# A minibinder against UPF0102 protein DEF06_01365

The starting design is a 77-residue minibinder that lays two helices and a loop against its target, UPF0102 protein DEF06_01365 from Eubacteriales (possibly one domain of it).

Target: MTADGRFETGRRGEAAASERYLRDGYEILERNWRWRRTGEIDLVAYHRARGILVICEVKTRRAEPLARPCEAVNFKKRRRLRTLAQIYLLQSGFQNTADVRFDVAEAILEDDGEITLHLIEDAF

Starting binder: QLSAEELAAIPGYDPNDPFALTDDEAEEFFKVADEILEKNPDISAKAYAKAVVEALFKYAKDHDIDSAIKTLKELLQ

The binder's helices 2 and 3 meet a target helix running from K76 to Q91. The loop before helix 2 and that helix's acidic first turns reach the target's W35, R36 and R37. All structures and outcomes here come from computation, with no experiment behind them.

Changes always name binder residues. Each design is compared with the parent sequence, the best one so far.

## The binder's loop and helix 2

Taken together, A4L, L21T and F30Y are predicted to weaken binding. No reliable pose emerges for this design. In the parent, binder F30 rests against the target's W35, T38 and T83, where an added hydroxyl could be hard to accommodate. L21 hydrogen-bonds to target R36 through its backbone, and A4 has no lasting contact. No single change can be blamed.

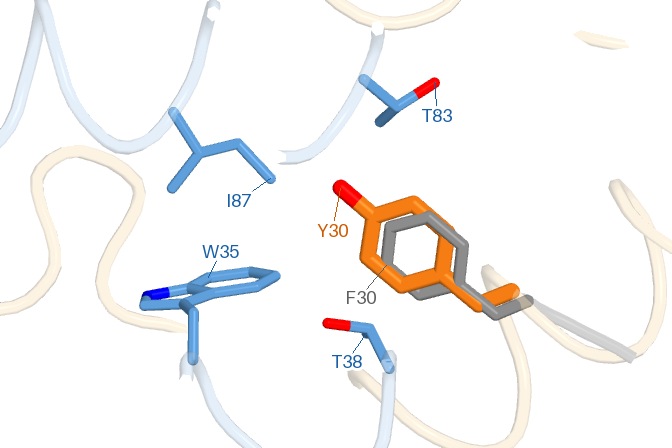
F30Y overlaid on the parent's pose near target W35, T38, T83 and I87, with the old side chain gray, the new one orange and target residues blue. Here and below, any dashes link polar atoms that lie close in one sampled model; a bond that most other predictions lack is treated as absent in the text.

With Y13E, L21F and A26S in place, the binder is predicted to underperform the parent sequence. Its placement is again uncertain. Binder Y13 and A26 only graze the target's L90 and R36, respectively. Both designs so far replace L21, but its role is not isolated.

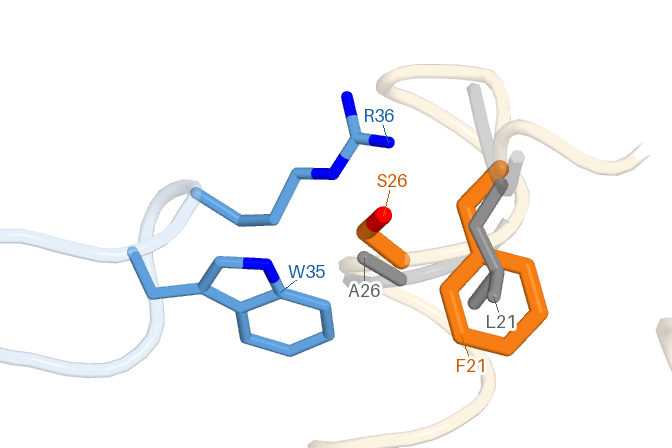
A26S and L21F overlaid on the parent's pose near target W35 and R36.

In this model, L37M leaves binding about the same. Leucine in helix 2 touches the target's F75, K76 and R79, whereas methionine keeps only R79, and binder E38 loses its salt bridge to K76. The lost contacts seem to matter little here. The starting design remains the parent.

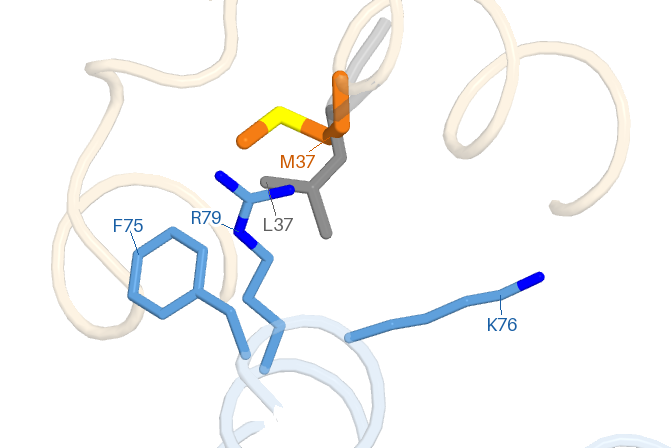
L37M beside target F75, K76 and R79.

## Along the target helix, from R79 to Q91

The combination F19Y, Y48E and F57K is predicted to help binding greatly. In helix 3, E48 forms a salt bridge with target R79, which tyrosine merely lay against. Loop residue 19 moves from the target's W35 to L90 and Q91, while binder L21 picks up W35 and D17 trades target R36 for a hydrogen bond to Q91. K57 keeps phenylalanine's contact with L90. Charge pairing and a resettled loop are both plausible contributors. All three changes carry forward.

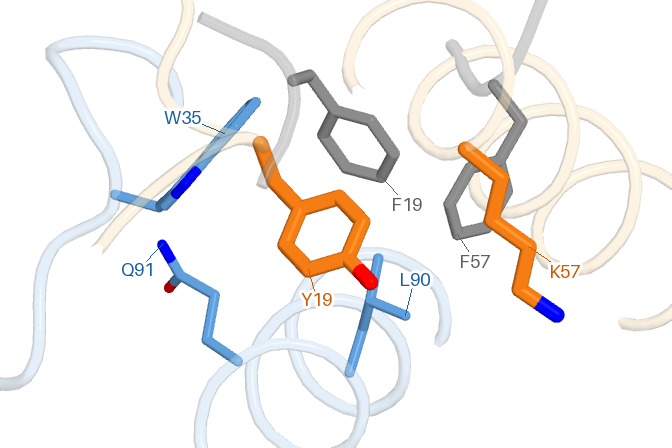
F19Y and F57K with target W35, L90 and Q91.

Now, when it comes to L21V, A45D and E48H, predicted binding gets worse. V21 retains leucine's contacts, and D45 in helix 3 gains a salt bridge to target R79. H48, however, loses that pairing and only brushes target T83. Relocating the negative charge may be a poor substitute, though the three effects cannot be separated.

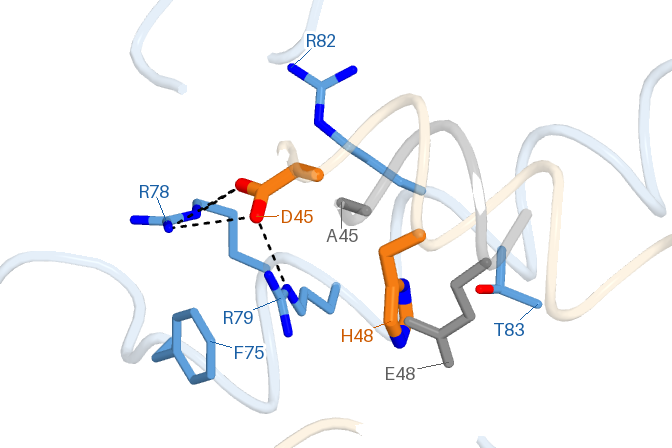
A45D and E48H among target F75, R78, R79, R82 and T83.

Taken alone, the E48D variant is expected to bind far less tightly than the parent sequence. Aspartate keeps the charge but is one methylene shorter, and the salt bridge to target R79 dwindles to a marginal contact. Binder Y19 and L21 also lose hold of L90 and W35. Position 48 seems to need reach as well as charge.

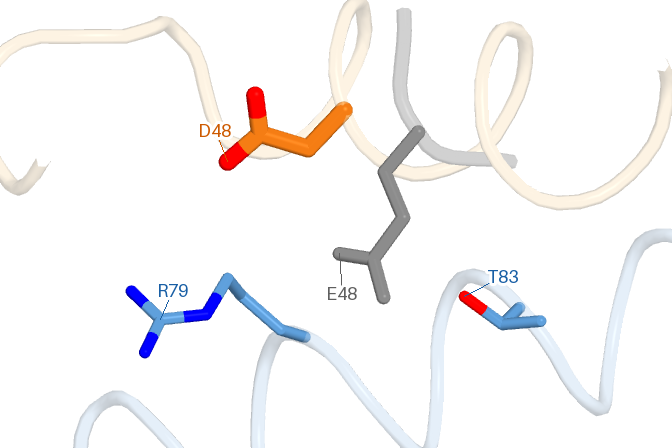
E48D near target R79 and T83.

## Around the target's R36 and R37

With E27D in place, the modelled binder outbinds the parent sequence. E27, in helix 2, has no stable target contact in this parent, whereas D27 forms a salt bridge with target R37. The shorter, less flexible side chain probably holds its carboxylate in a better spot. The same substitution can thus break one ion pair and create another. D27 joins the parent.

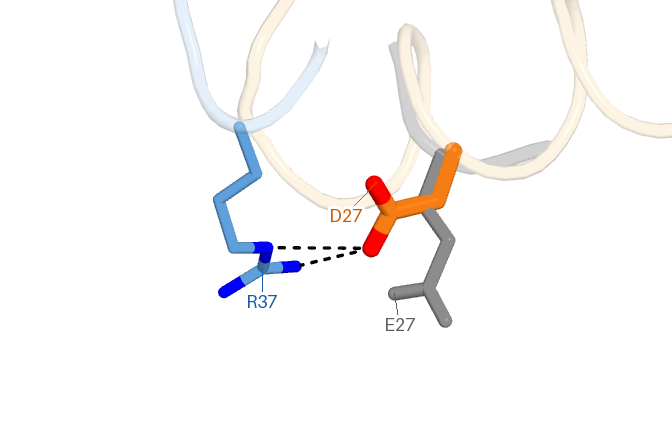
E27D beside target R37.

In this model, A20V leaves the binder worse at binding. Alanine in the loop scarcely reaches target R36, while valine sits against it. That added contact does not explain the decline; a beta-branched residue may suit the loop's shape poorly.

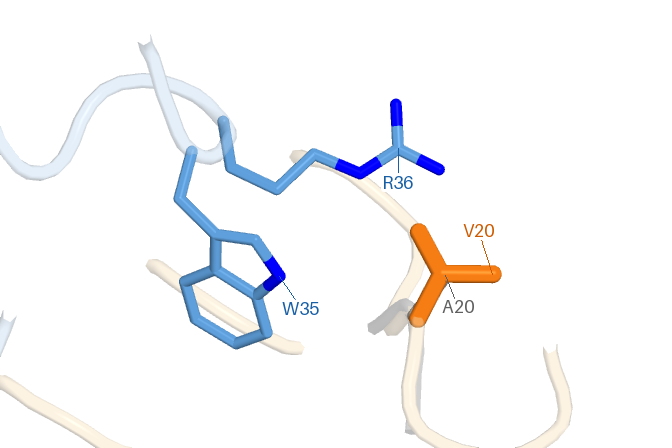
A20V near target W35 and R36.

The set A20D, L37D and L56I seems to hurt predicted binding badly. D20 stays as marginal to target R36 as alanine was, and D37 adds a salt bridge to R79. In helix 3, L56 spans the target's W35, I87 and L90, but I56 keeps only W35, and binder V52 also loses I87. Poorer hydrophobic packing may outweigh the new ion pair, although no change is tested alone.

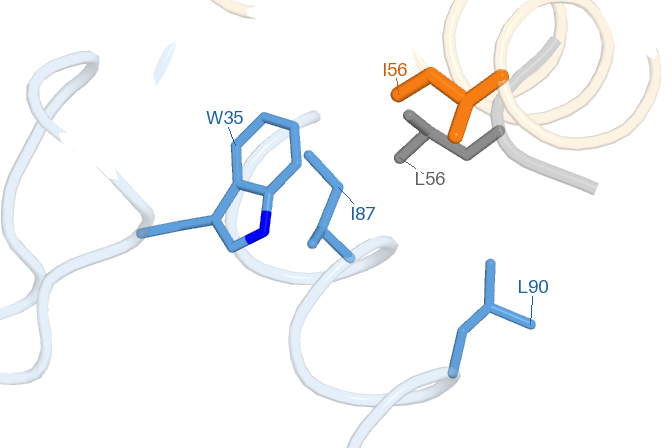
L56I with target W35, I87 and L90.

## The pocket around R79

Returning to L37M, now on a different parent, predicted binding gets better. Both side chains lie against target R79, but with methionine, binder D34 gains a salt bridge to that arginine, while D23's bridge to R37 and I43's backbone bond to R79 disappear. Flexible methionine may let R79 settle between D34 and E48. The earlier parent lacked E48, which could explain why this change was neutral there. M37 is kept.

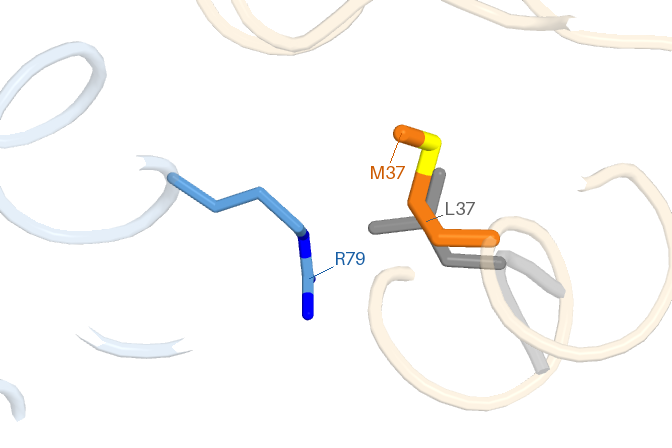
L37M against target R79.

Taken alone, the M37V variant is expected to bind about as tightly as the parent sequence. Valine still touches target R79. Binder D34 loses its bridge to that residue, but the backbones of I43 and S44 gain hydrogen bonds to it. R79 apparently has more than one workable set of partners. M37 stays.

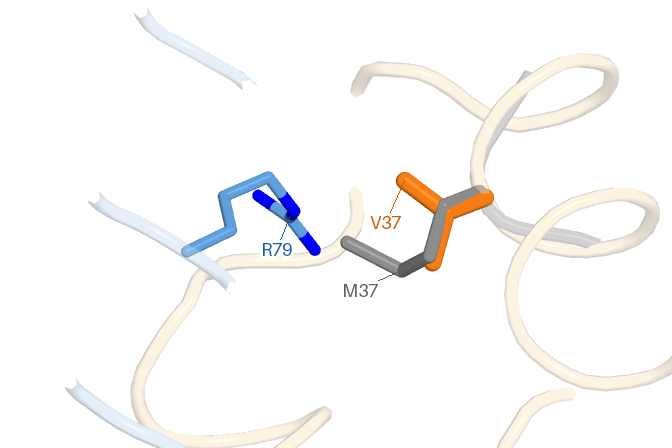
M37V against target R79.

With E48A in place, the binder is predicted to fall far below the parent sequence. Alanine removes the carboxylate that pairs with target R79, and the complex no longer has a dependable pose. Like E48D, this suggests that the pair anchors the interface.

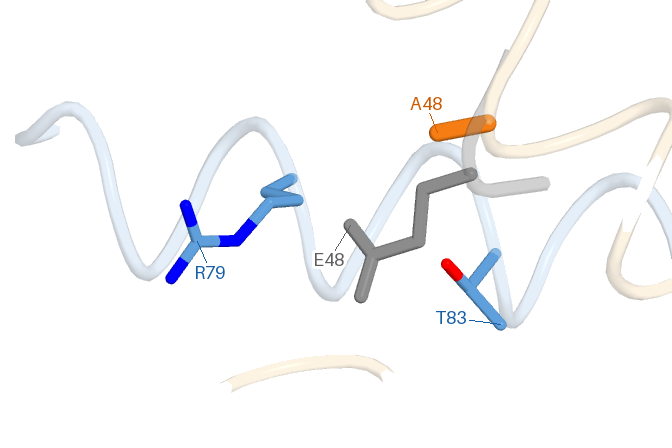
E48A near target R79 and T83.

In this model, Y19F, E48Y and K57F leave the binder much worse at binding. They restore three starting residues, and the pose shifts. Y48 touches target R79 without a salt bridge, F19 moves from L90 to W35 and I87, and F57 retains L90. Binder D27 and M37 evidently cannot compensate.

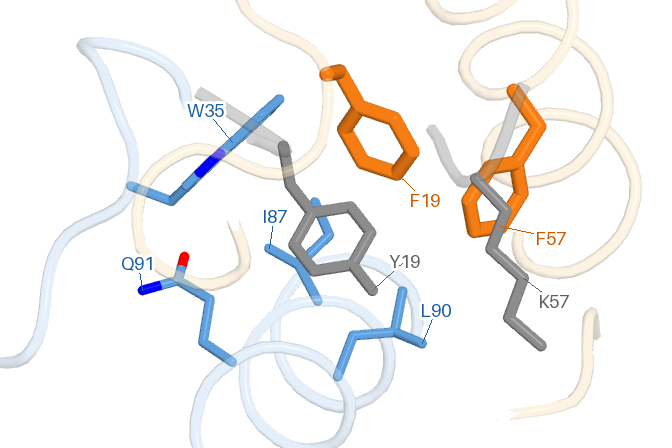
Y19F and K57F with target W35, I87, L90 and Q91.

## Across the helices and back to the loop

The trio D23E, A33M and K46R seems to hurt binding in the prediction. In helix 2, E23 extends aspartate's contact with target R37 into a salt bridge and a backbone hydrogen bond, and also touches R36. Position 33 goes from skimming R79 to skimming R80. In helix 3, K46 sits near the like-charged target R82, while R46 has no persistent contact. These apparently favorable contacts do not account for the result.

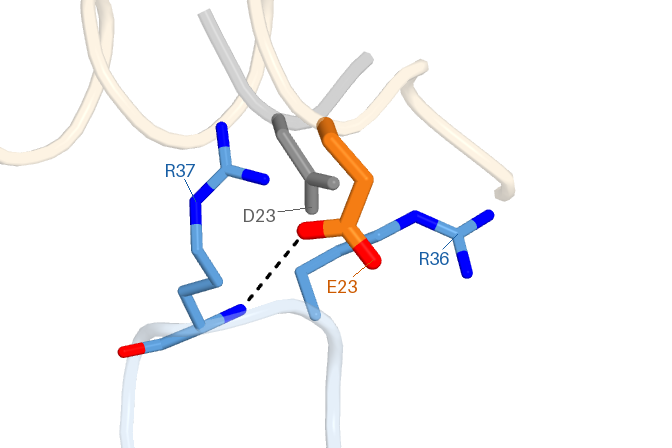
D23E beside target R36 and R37.

As for D34E, A49Y and V53G, expected binding gets far worse. The binder cannot be placed with confidence. In the parent, D34 bridges the target's R79 and R80, A49 fits against R82 and Q86, and V53 covers Q86 and L90. Tyrosine could crowd that close approach, glycine removes packing and can destabilize a helix, and glutamate may misplace the charge. Any of these could contribute.

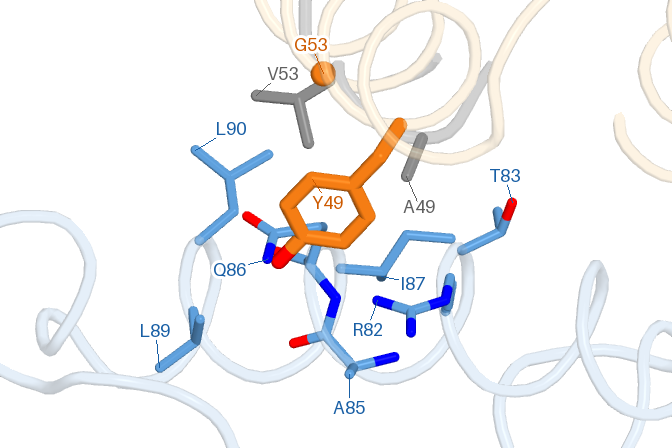
A49Y and V53G overlaid on the parent's pose near target R82, Q86 and L90.

Taken alone, the Y19F variant is predicted to bind less tightly than the parent sequence. Phenylalanine keeps target L90 and adds I87, but binder D17 swings from Q91 to W35 and R36, and L21 loses W35. Tyrosine's hydroxyl may help position the loop, though no hydrogen bond from it to the target is seen.

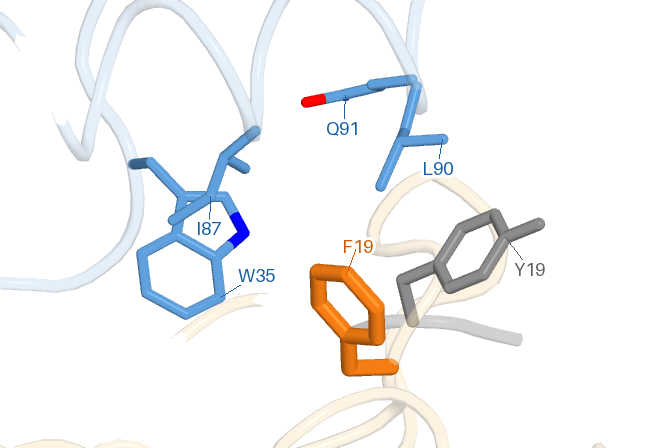
Y19F among target W35, I87, L90 and Q91.

## The whole interface

The best design carries F19Y, E27D, L37M, Y48E and F57K. It is predicted to bind far better than the start, with a confidently modelled interface.

Final binder: QLSAEELAAIPGYDPNDPYALTDDEADEFFKVADEIMEKNPDISAKAEAKAVVEALKKYAKDHDIDSAIKTLKELLQ

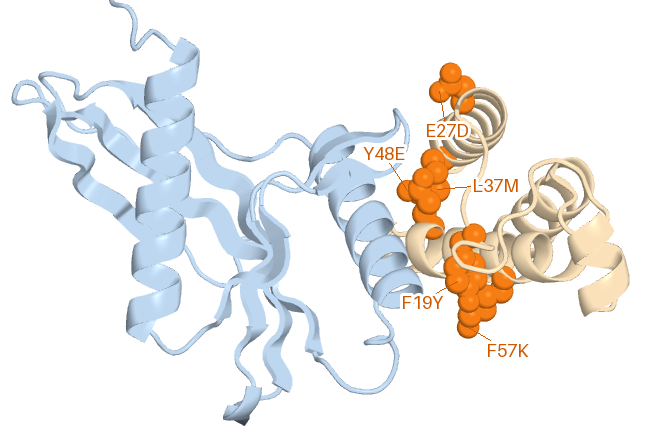
The final complex, with the target pale blue, the binder pale orange and side chains that differ from the start as orange spheres.

The predictions favor acids placed precisely against the target's arginines. Most important is glutamate at binder position 48, reaching R79. Aspartate at 27 pairs with R37, and D34 engages R79 and R80. Beside R79, position 37 does best with methionine or valine, and the loop prefers tyrosine at 19 and alanine at 20.

The binder's L21, F30, A49, V52, V53 and L56 cover the target's W35 and the helical face from R82 to L90. They are sensible to keep, although none was changed alone. K57 also touches L90, with no separately established benefit.

The predictions argue against shortening or neutralizing E48, removing Y19's hydroxyl, or adding contacts for their own sake: several designs gain a salt bridge and still lose modelled affinity.